Redesigning a nanobody against the ATP synthase epsilon chain

The target was the epsilon chain of ATP synthase from Prochlorococcus marinus. The site lay mostly on beta strands, where a hydrophobic patch was bordered by charged side chains and a short loop.

Target sequence: MPISLKVLAPNKNVYQGEAEEVILPSTTGQLGVLPGHISLVTAIDIGVLRLRMNSQWQSIALMGGFAEIESDEVIVLVNNAEIGSDIDVQNAEQDLKEAKLVMTKFPENEKNSEKIKALQEISKAEARIQAAKN

Starting nanobody: DVQLVESGGGLVQAGGSLRLSCAASGFTFSGYNMYWGRQAPGKGREWVSGINYRGETIAYASSVKGRFTISRDNAKNTLYLQMNNLKPEDTALYYCARFDSDPDVRYYWGQGTQVTVSS

The two are predicted to dock like this:
Amino acid sequence: MPISLKVLAPNKNVYQGEAEEVILPSTTGQLGVLPGHISLVTAIDIGVLRLRMNSQWQSIALMGGFAEIESDEVIVLVNNAEIGSDIDVQNAEQDLKEAKLVMTKFPENEKNSEKIKALQEISKAEARIQAAKN
Amino acid sequence: DVQLVESGGGLVQAGGSLRLSCAASGFTFSGYNMYWGRQAPGKGREWVSGINYRGETIAYASSVKGRFTISRDNAKNTLYLQMNNLKPEDTALYYCARFDSDPDVRYYWGQGTQVTVSS
Repeated sequence: MPISLKVLAPNKNVYQGEAEEVILPSTTGQLGVLPGHISLVTAIDIGVLRLRMNSQWQSIALMGGFAEIESDEVIVLVNNAEIGSDIDVQNAEQDLKEAKLVMTKFPENEKNSEKIKALQEISKAEARIQAAKN
Repeated sequence: DVQLVESGGGLVQAGGSLRLSCAASGFTFSGYNMYWGRQAPGKGREWVSGINYRGETIAYASSVKGRFTISRDNAKNTLYLQMNNLKPEDTALYYCARFDSDPDVRYYWGQGTQVTVSS
């Protein structure tokens, strides 16, 4: 019996389908989900969701949120998401370069909101690149 | 009719605390996972915390973990968010939410309660 997978952003259904396996970028590490998985709610990092169906893998870049698992249904509630095949790799690589350049403007030990935003932009771009290549 | 009514917001100094409530009616509250989200001025809506229908599994966004505590009282049809050590970046309109995913995705949000954190 496959897993029912839904990836939802506010007011948008980003993905809906079946999967034999789902791998989530949980805040505690990668979380693999197969049919029969125990019920839980977990936080989701900026990262890549991977799913397998019919020996084919797909990737979805996730911009943070939550996942709930129950009765072979996985519902991922995220702030934003992009299906990997829809991502323009060149744009994502350019965003990464720009975010890294911004990051070089902060002293290594400086702590401020602009530095935090730059680190997040690096993570987002990395997730998008990774999702696009798979 | 599904109704979600948030309360408990207000103005508080940085480092302070607030407790938000969400009164639910028009559905079987104890059958639904519930969530808090927020929308800061000029930003998109973001998820803050979630709790399953039995209150046994809980998740937080990394930005609030260790400072916020979600809870629910199924006998009172009420969802809570205890917010401690508040920071100016927590300033936002806070919404409780549930959703249906069958037959079509449909979100239910309340009107929200404003939290403003001054430095």

Every structure and binding outcome here was computed, not measured. Numbering runs sequentially along each chain, and residues belong to the binder unless assigned to the target. Each round edited the best design so far, called the parent.

Round 1 put proline in place of Ser101 and glutamate in place of Asp104, which probably left predicted binding about as tight as before. Neither the starting design nor this CDR3 variant could be placed reliably on the target, so there were no contacts to compare. The starting design remained the parent.

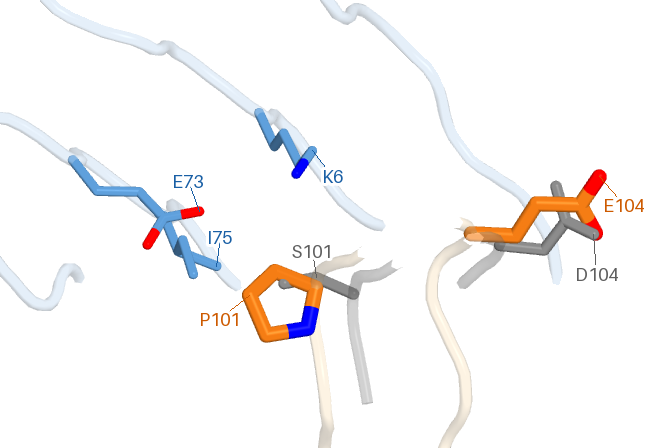
Proline in place of Ser101 and glutamate in place of Asp104, with old side chains gray, new ones orange, and target Lys6, Glu73 and Ile75 blue. Each close-up shows one of several predicted models, with close polar atoms joined by dashes; the discussion ignores those that don't recur across predictions.

In round 2, serine in place of Asn33 and leucine in place of Tyr107 seemed to favor the modelled complex greatly relative to the parent. A defined pose emerged, with Ser33 in CDR1 hydrogen bonding to target Glu68 and Leu107 in CDR3 resting against target Leu8 and Pro10. A hydroxyl suits a carboxylate, and leucine suits a nonpolar surface, but neither edit was tested alone. Both were kept.

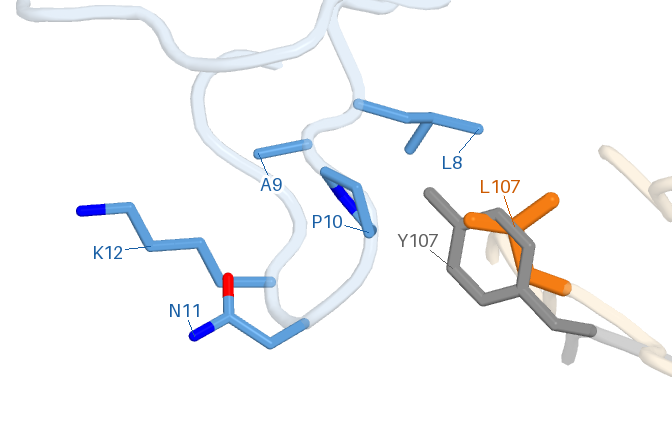
Leucine in place of Tyr107, with target residues Leu8 through Lys12.

Round 3 put lysine in place of Ser33, glutamine in place of Ile58, and prolines in place of Ser101 and Val105, giving a binder expected to bind more avidly than the parent. At position 33, the hydrogen bond to target Glu68 became a salt bridge. Position 58 in CDR2 still only grazed target Val41. Pro101 gave up serine's hydrogen bonds to target Lys6 and Glu73 and merely brushed that lysine, while Pro105 lay against target Lys6 and Gln16, where valine had met Lys6 and Leu8.

Framework residues also engaged, Glu46 with target Asn79 and Trp47 with target Ala9 and Pro10, as Thr57 and Ala59 lost contacts around target Val41. Charge pairing and a stiffer CDR3 may have outweighed the losses. All four edits were carried forward.

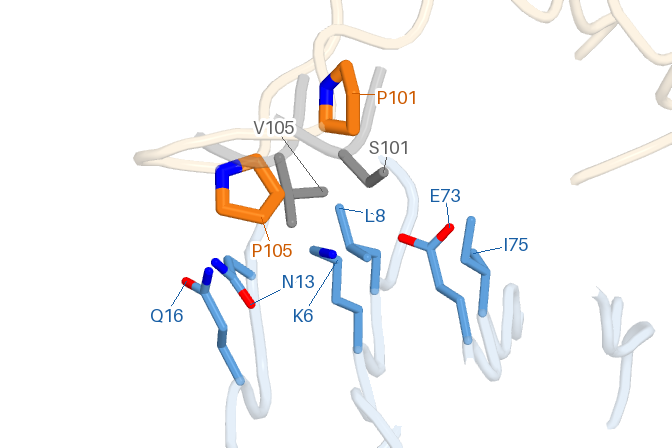
Prolines in place of Val105 and Ser101, with target Lys6, Leu8, Gln16 and Ile75.

Round 4 put lysine in place of Arg54, leucine in place of Phe99 and tyrosine in place of Leu107, which probably tightened predicted binding. Position 54 had no lasting target contact either way, and Leu99 packed against target Leu8 as phenylalanine had. Tyr107 kept the contact with target Pro10, added packing against target Lys12, and hydrogen bonded to the target backbone at Ala9 and Lys12, which a leucine side chain cannot do.

Elsewhere, Trp47 gained a hydrogen bond to the backbone of target Leu8, and Glu46 gained one to target Asn79. The starting design had also carried Tyr107, so any benefit presumably depended on its surroundings. The three edits were retained together.

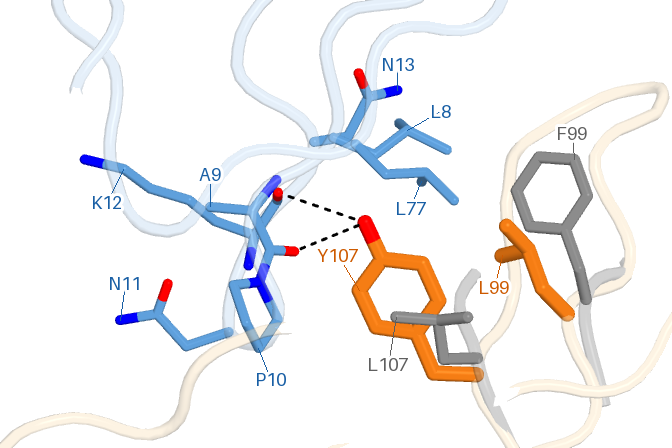
Tyrosine in place of Leu107 and leucine in place of Phe99, with target Leu8 through Asn13 and Leu77.

In round 5, asparagine in place of Tyr35, glutamine in place of Ala59 and lysine in place of Asp102 seemed to disfavor the modelled complex strongly. No reliable pose remained. In the parent, Tyr35 had covered target Phe66, Glu68 and Leu77 and hydrogen bonded to the glutamate, while Ala59 had touched target Phe66. Asp102 had formed a salt bridge with target Lys6, although it also lay near the like charge of target Glu73. Lost packing or the charge reversal could have been responsible, and the parent was kept.

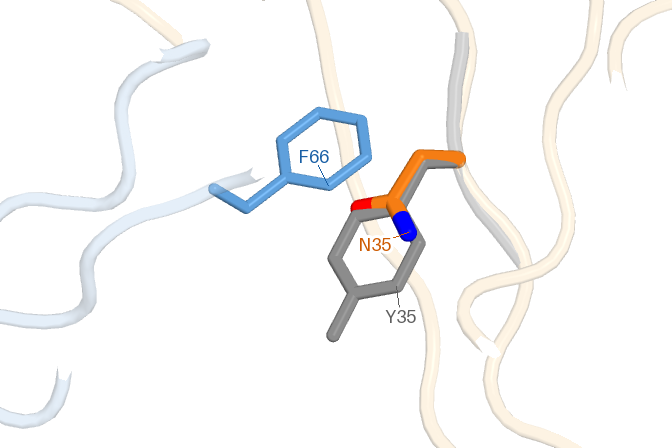
Asparagine in place of Tyr35 near target Phe66, with the parent overlaid on the new pose.

The round 6 binder, with leucine in place of Gln58 and glutamate in place of Asp104, was expected to bind less avidly than the parent. Leu58 packed against target Val41, which glutamine had only grazed, while position 104 lost its faint contact with target Gln16. Trp47 lost its hydrogen bond to target Leu8 and its packing against target Phe66. These losses may have outweighed the new contacts, and the edits were dropped.

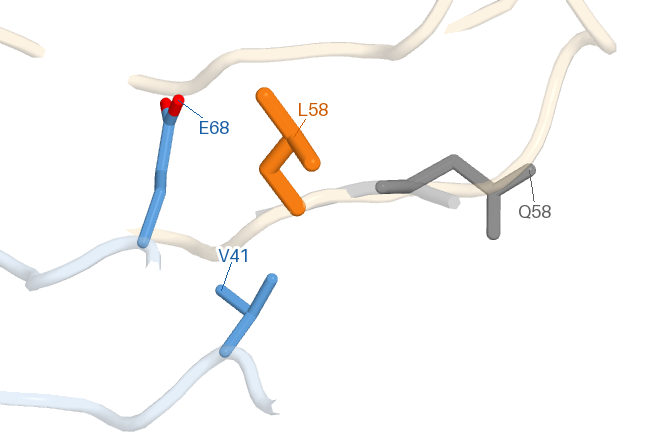
Leucine in place of Gln58, with target Val41 and Glu68.

Round 7 put proline in place of Tyr53 and glutamate in place of Asp104, which probably made predicted binding slightly tighter. Position 53 in CDR2 had no persistent target contact before or after, and either acid at 104 only skimmed target Gln16. The contacts did not explain the small gain, but both edits passed into the parent.

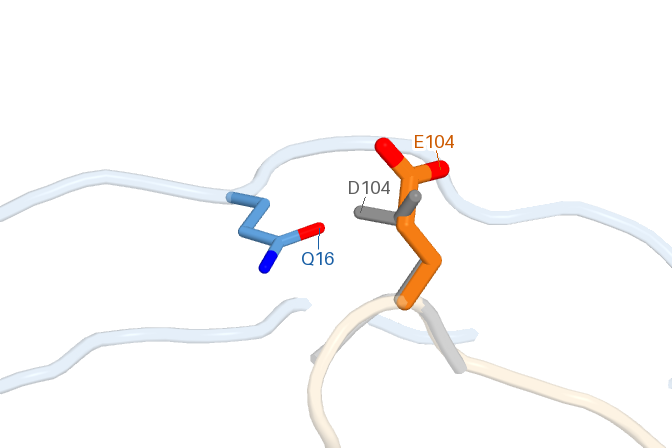
Glutamate in place of Asp104, with target Gln16.

In round 8, aspartate in place of Lys33, isoleucine in place of Thr57 and aspartate in place of Glu104 seemed to disfavor the computed complex heavily. The binder no longer had a dependable placement. Thr57 had packed against target Val41, and Glu104 had been marginal. A plausible cause lay at position 33, where an acid would repel target Glu68 instead of pairing with it, although that edit was not isolated. None was kept.

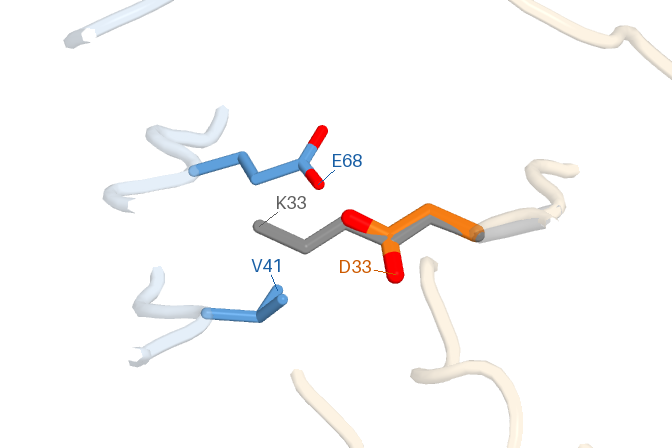
Aspartate in place of Lys33 near target Val41 and Glu68, with the parent overlaid on the new pose.

The round 9 binder, with aspartate in place of Glu56 and phenylalanine in place of Leu99, was expected to bind far less avidly than the parent. Position 56 made no regular target contact. Phe99 reached target Leu77 as well as Leu8, but Trp47 lost its hydrogen bond to target Leu8 and its packing against target Ala9, and Lys43 approached the like charge of target Lys117. The larger ring may have shifted the binder. The parent stood.

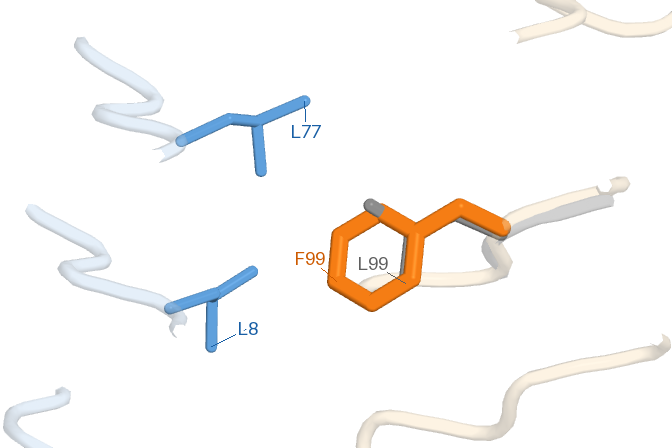
Phenylalanine in place of Leu99, with target Leu8 and Leu77.

Round 10 put asparagine in place of Lys33, isoleucine in place of Gln58, aspartate in place of Glu104 and phenylalanine in place of Tyr107, which probably left predicted binding far weaker. No trustworthy pose was found. Positions 58 and 104 had been peripheral, whereas the other edits removed the charge facing target Glu68 and the hydroxyl suited to the target backbone at Ala9 and Lys12. Losing these together may have been too costly, and the edits were discarded.

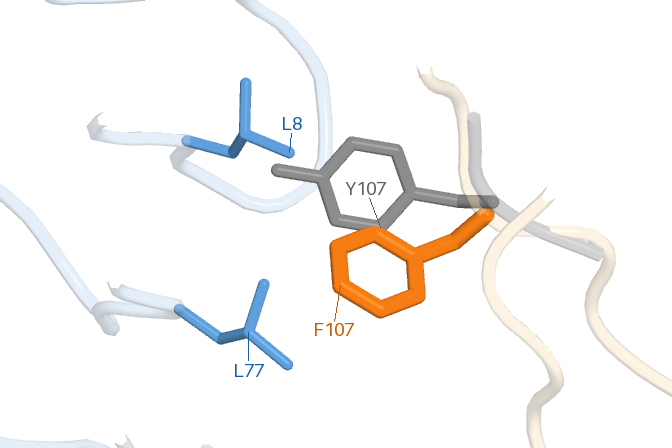
Phenylalanine in place of Tyr107 near target Leu8 and Leu77, with the parent overlaid on the new pose.

In round 11, isoleucine in place of Gln58 and phenylalanine in place of Leu99 seemed to disfavor the modelled complex sharply. Locally little changed, with position 58 still grazing target Val41 and position 99 still against target Leu8. However, the Trp47 losses and the unfavorable approach of Lys43 seen in round 9 recurred, strengthening the suspicion that Phe99 fitted poorly. Neither edit was retained.

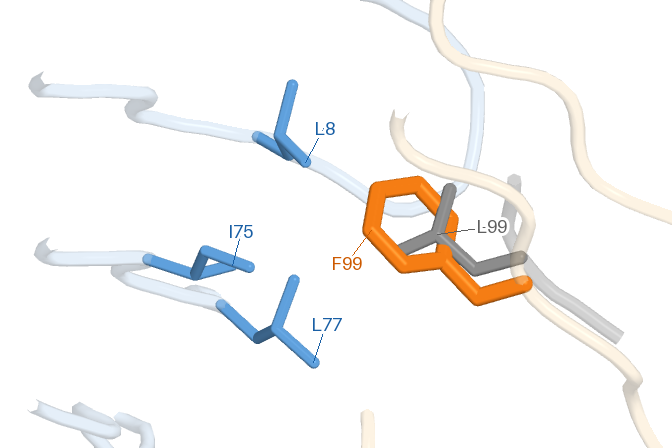
Phenylalanine in place of Leu99, with target Leu8, Ile75 and Leu77.

The round 12 binder, with tyrosine in place of Ala59, glutamate in place of Pro101 and arginine in place of Pro105, was expected to bind much less avidly than the parent. Its position on the target was uncertain. Ala59 had fitted against target Val41 and Phe66, Pro101 against target Lys6 and Ile75, and Pro105 against target Lys6, Leu8 and Asn13. Tyrosine may have crowded the patch, and flexible, charged residues may have packed less well than the prolines. The parent was unchanged.

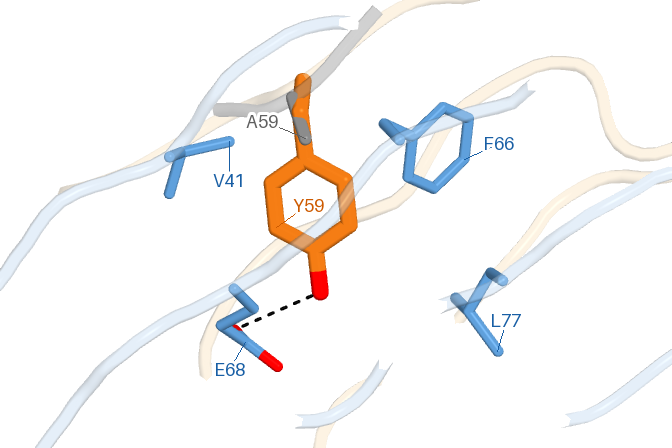
Tyrosine in place of Ala59, with target Val41, Phe66, Glu68 and Leu77.

Round 13 put asparagine in place of Lys33, leucine in place of Gly50, valine in place of Ala59 and leucine in place of Tyr107, which probably left predicted binding about as tight. The salt bridge to target Glu68 became a hydrogen bond. Leu107 packed against target Leu8 and Pro10 without tyrosine's bonds to the backbone, and Trp47 again lost its hydrogen bond to target Leu8.

In exchange, Leu50 covered target Val41 and Phe66, where glycine had scarcely made contact, and Val59 added target Ala43. This hydrophobic packing may have offset the polar losses. The edits were not carried forward.

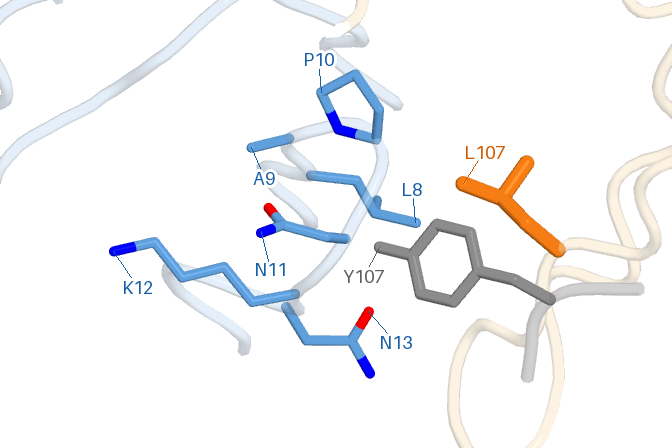
Leucine in place of Tyr107, with target residues Leu8 through Asn13.

In round 14, asparagine in place of Tyr35, tryptophan in place of Gly50, methionine in place of Thr57 and valine in place of Ala59 seemed to disfavor the computed complex greatly. Trp50 covered target Val41 and Phe66, Met57 stayed against target Val41, and Val59 again reached target Ala43. Asn35, however, only brushed target Phe66 and Leu77 and lacked tyrosine's hydrogen bond to target Glu68. As in round 5, losing Tyr35 was a likely cause, though tryptophan's bulk may have contributed. The parent was kept.

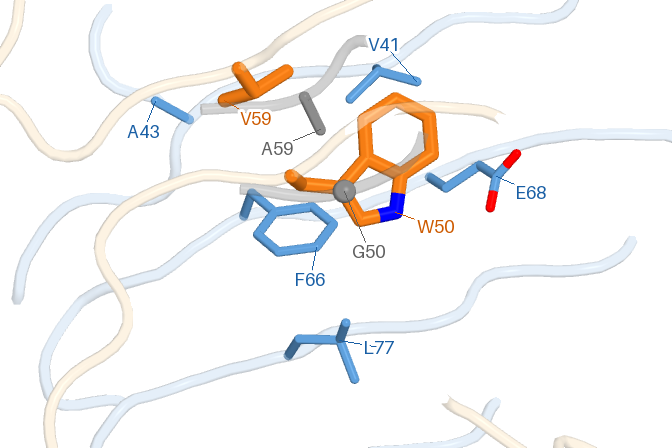
Valine in place of Ala59 and tryptophan in place of Gly50, with target Val41, Ala43 and Phe66.

The best design was therefore that of round 7, which had a confidently modelled interface and was predicted to bind far better than the start. It differed from the start by Lys33, Pro53, Lys54, Gln58, Leu99, Pro101, Glu104 and Pro105.

Final nanobody: DVQLVESGGGLVQAGGSLRLSCAASGFTFSGYKMYWGRQAPGKGREWVSGINPKGETQAYASSVKGRFTISRDNAKNTLYLQMNNLKPEDTALYYCARLDPDPEPRYYWGQGTQVTVSS

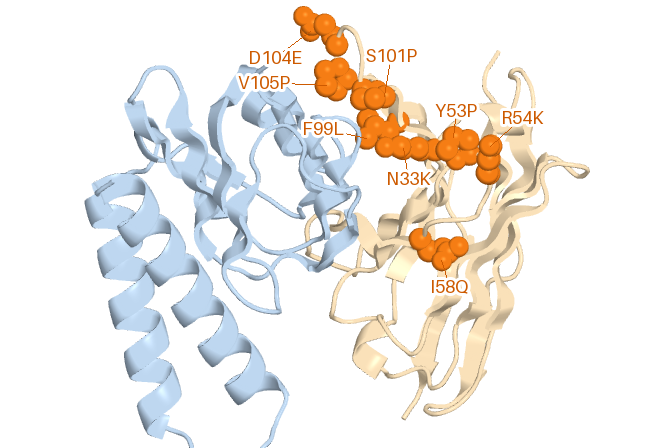
The final complex, with the target pale blue, the binder pale orange, and side chains that differ from the start as orange spheres.

For this target, the predictions favored aromatic residues that both pack and hydrogen bond: Tyr35 over target Phe66, Glu68 and Leu77, Trp47 along the hydrophobic patch and adjoining backbone, and Tyr107 and Trp109 at the loop around target Pro10. They also favored complementary partners at the rim, with Lys33 facing target Glu68, Asp102 facing target Lys6, and Glu46 hydrogen bonding to target Asn79. Compact nonpolar residues suited the surface between, with Leu99, Pro101 and Pro105 near target Lys6 and Leu8, and Ala59 against target Val41 and Phe66.

Although the edits always came in groups, the predictions argued against asparagine at 35, an acid at 33 and phenylalanine at 99, and more tentatively against a large ring at 59, a positive charge at 102, or charged replacements for Pro101 and Pro105. Extra hydrophobic contact brought no predicted gain when Trp47 lost its hydrogen bond to the backbone of target Leu8.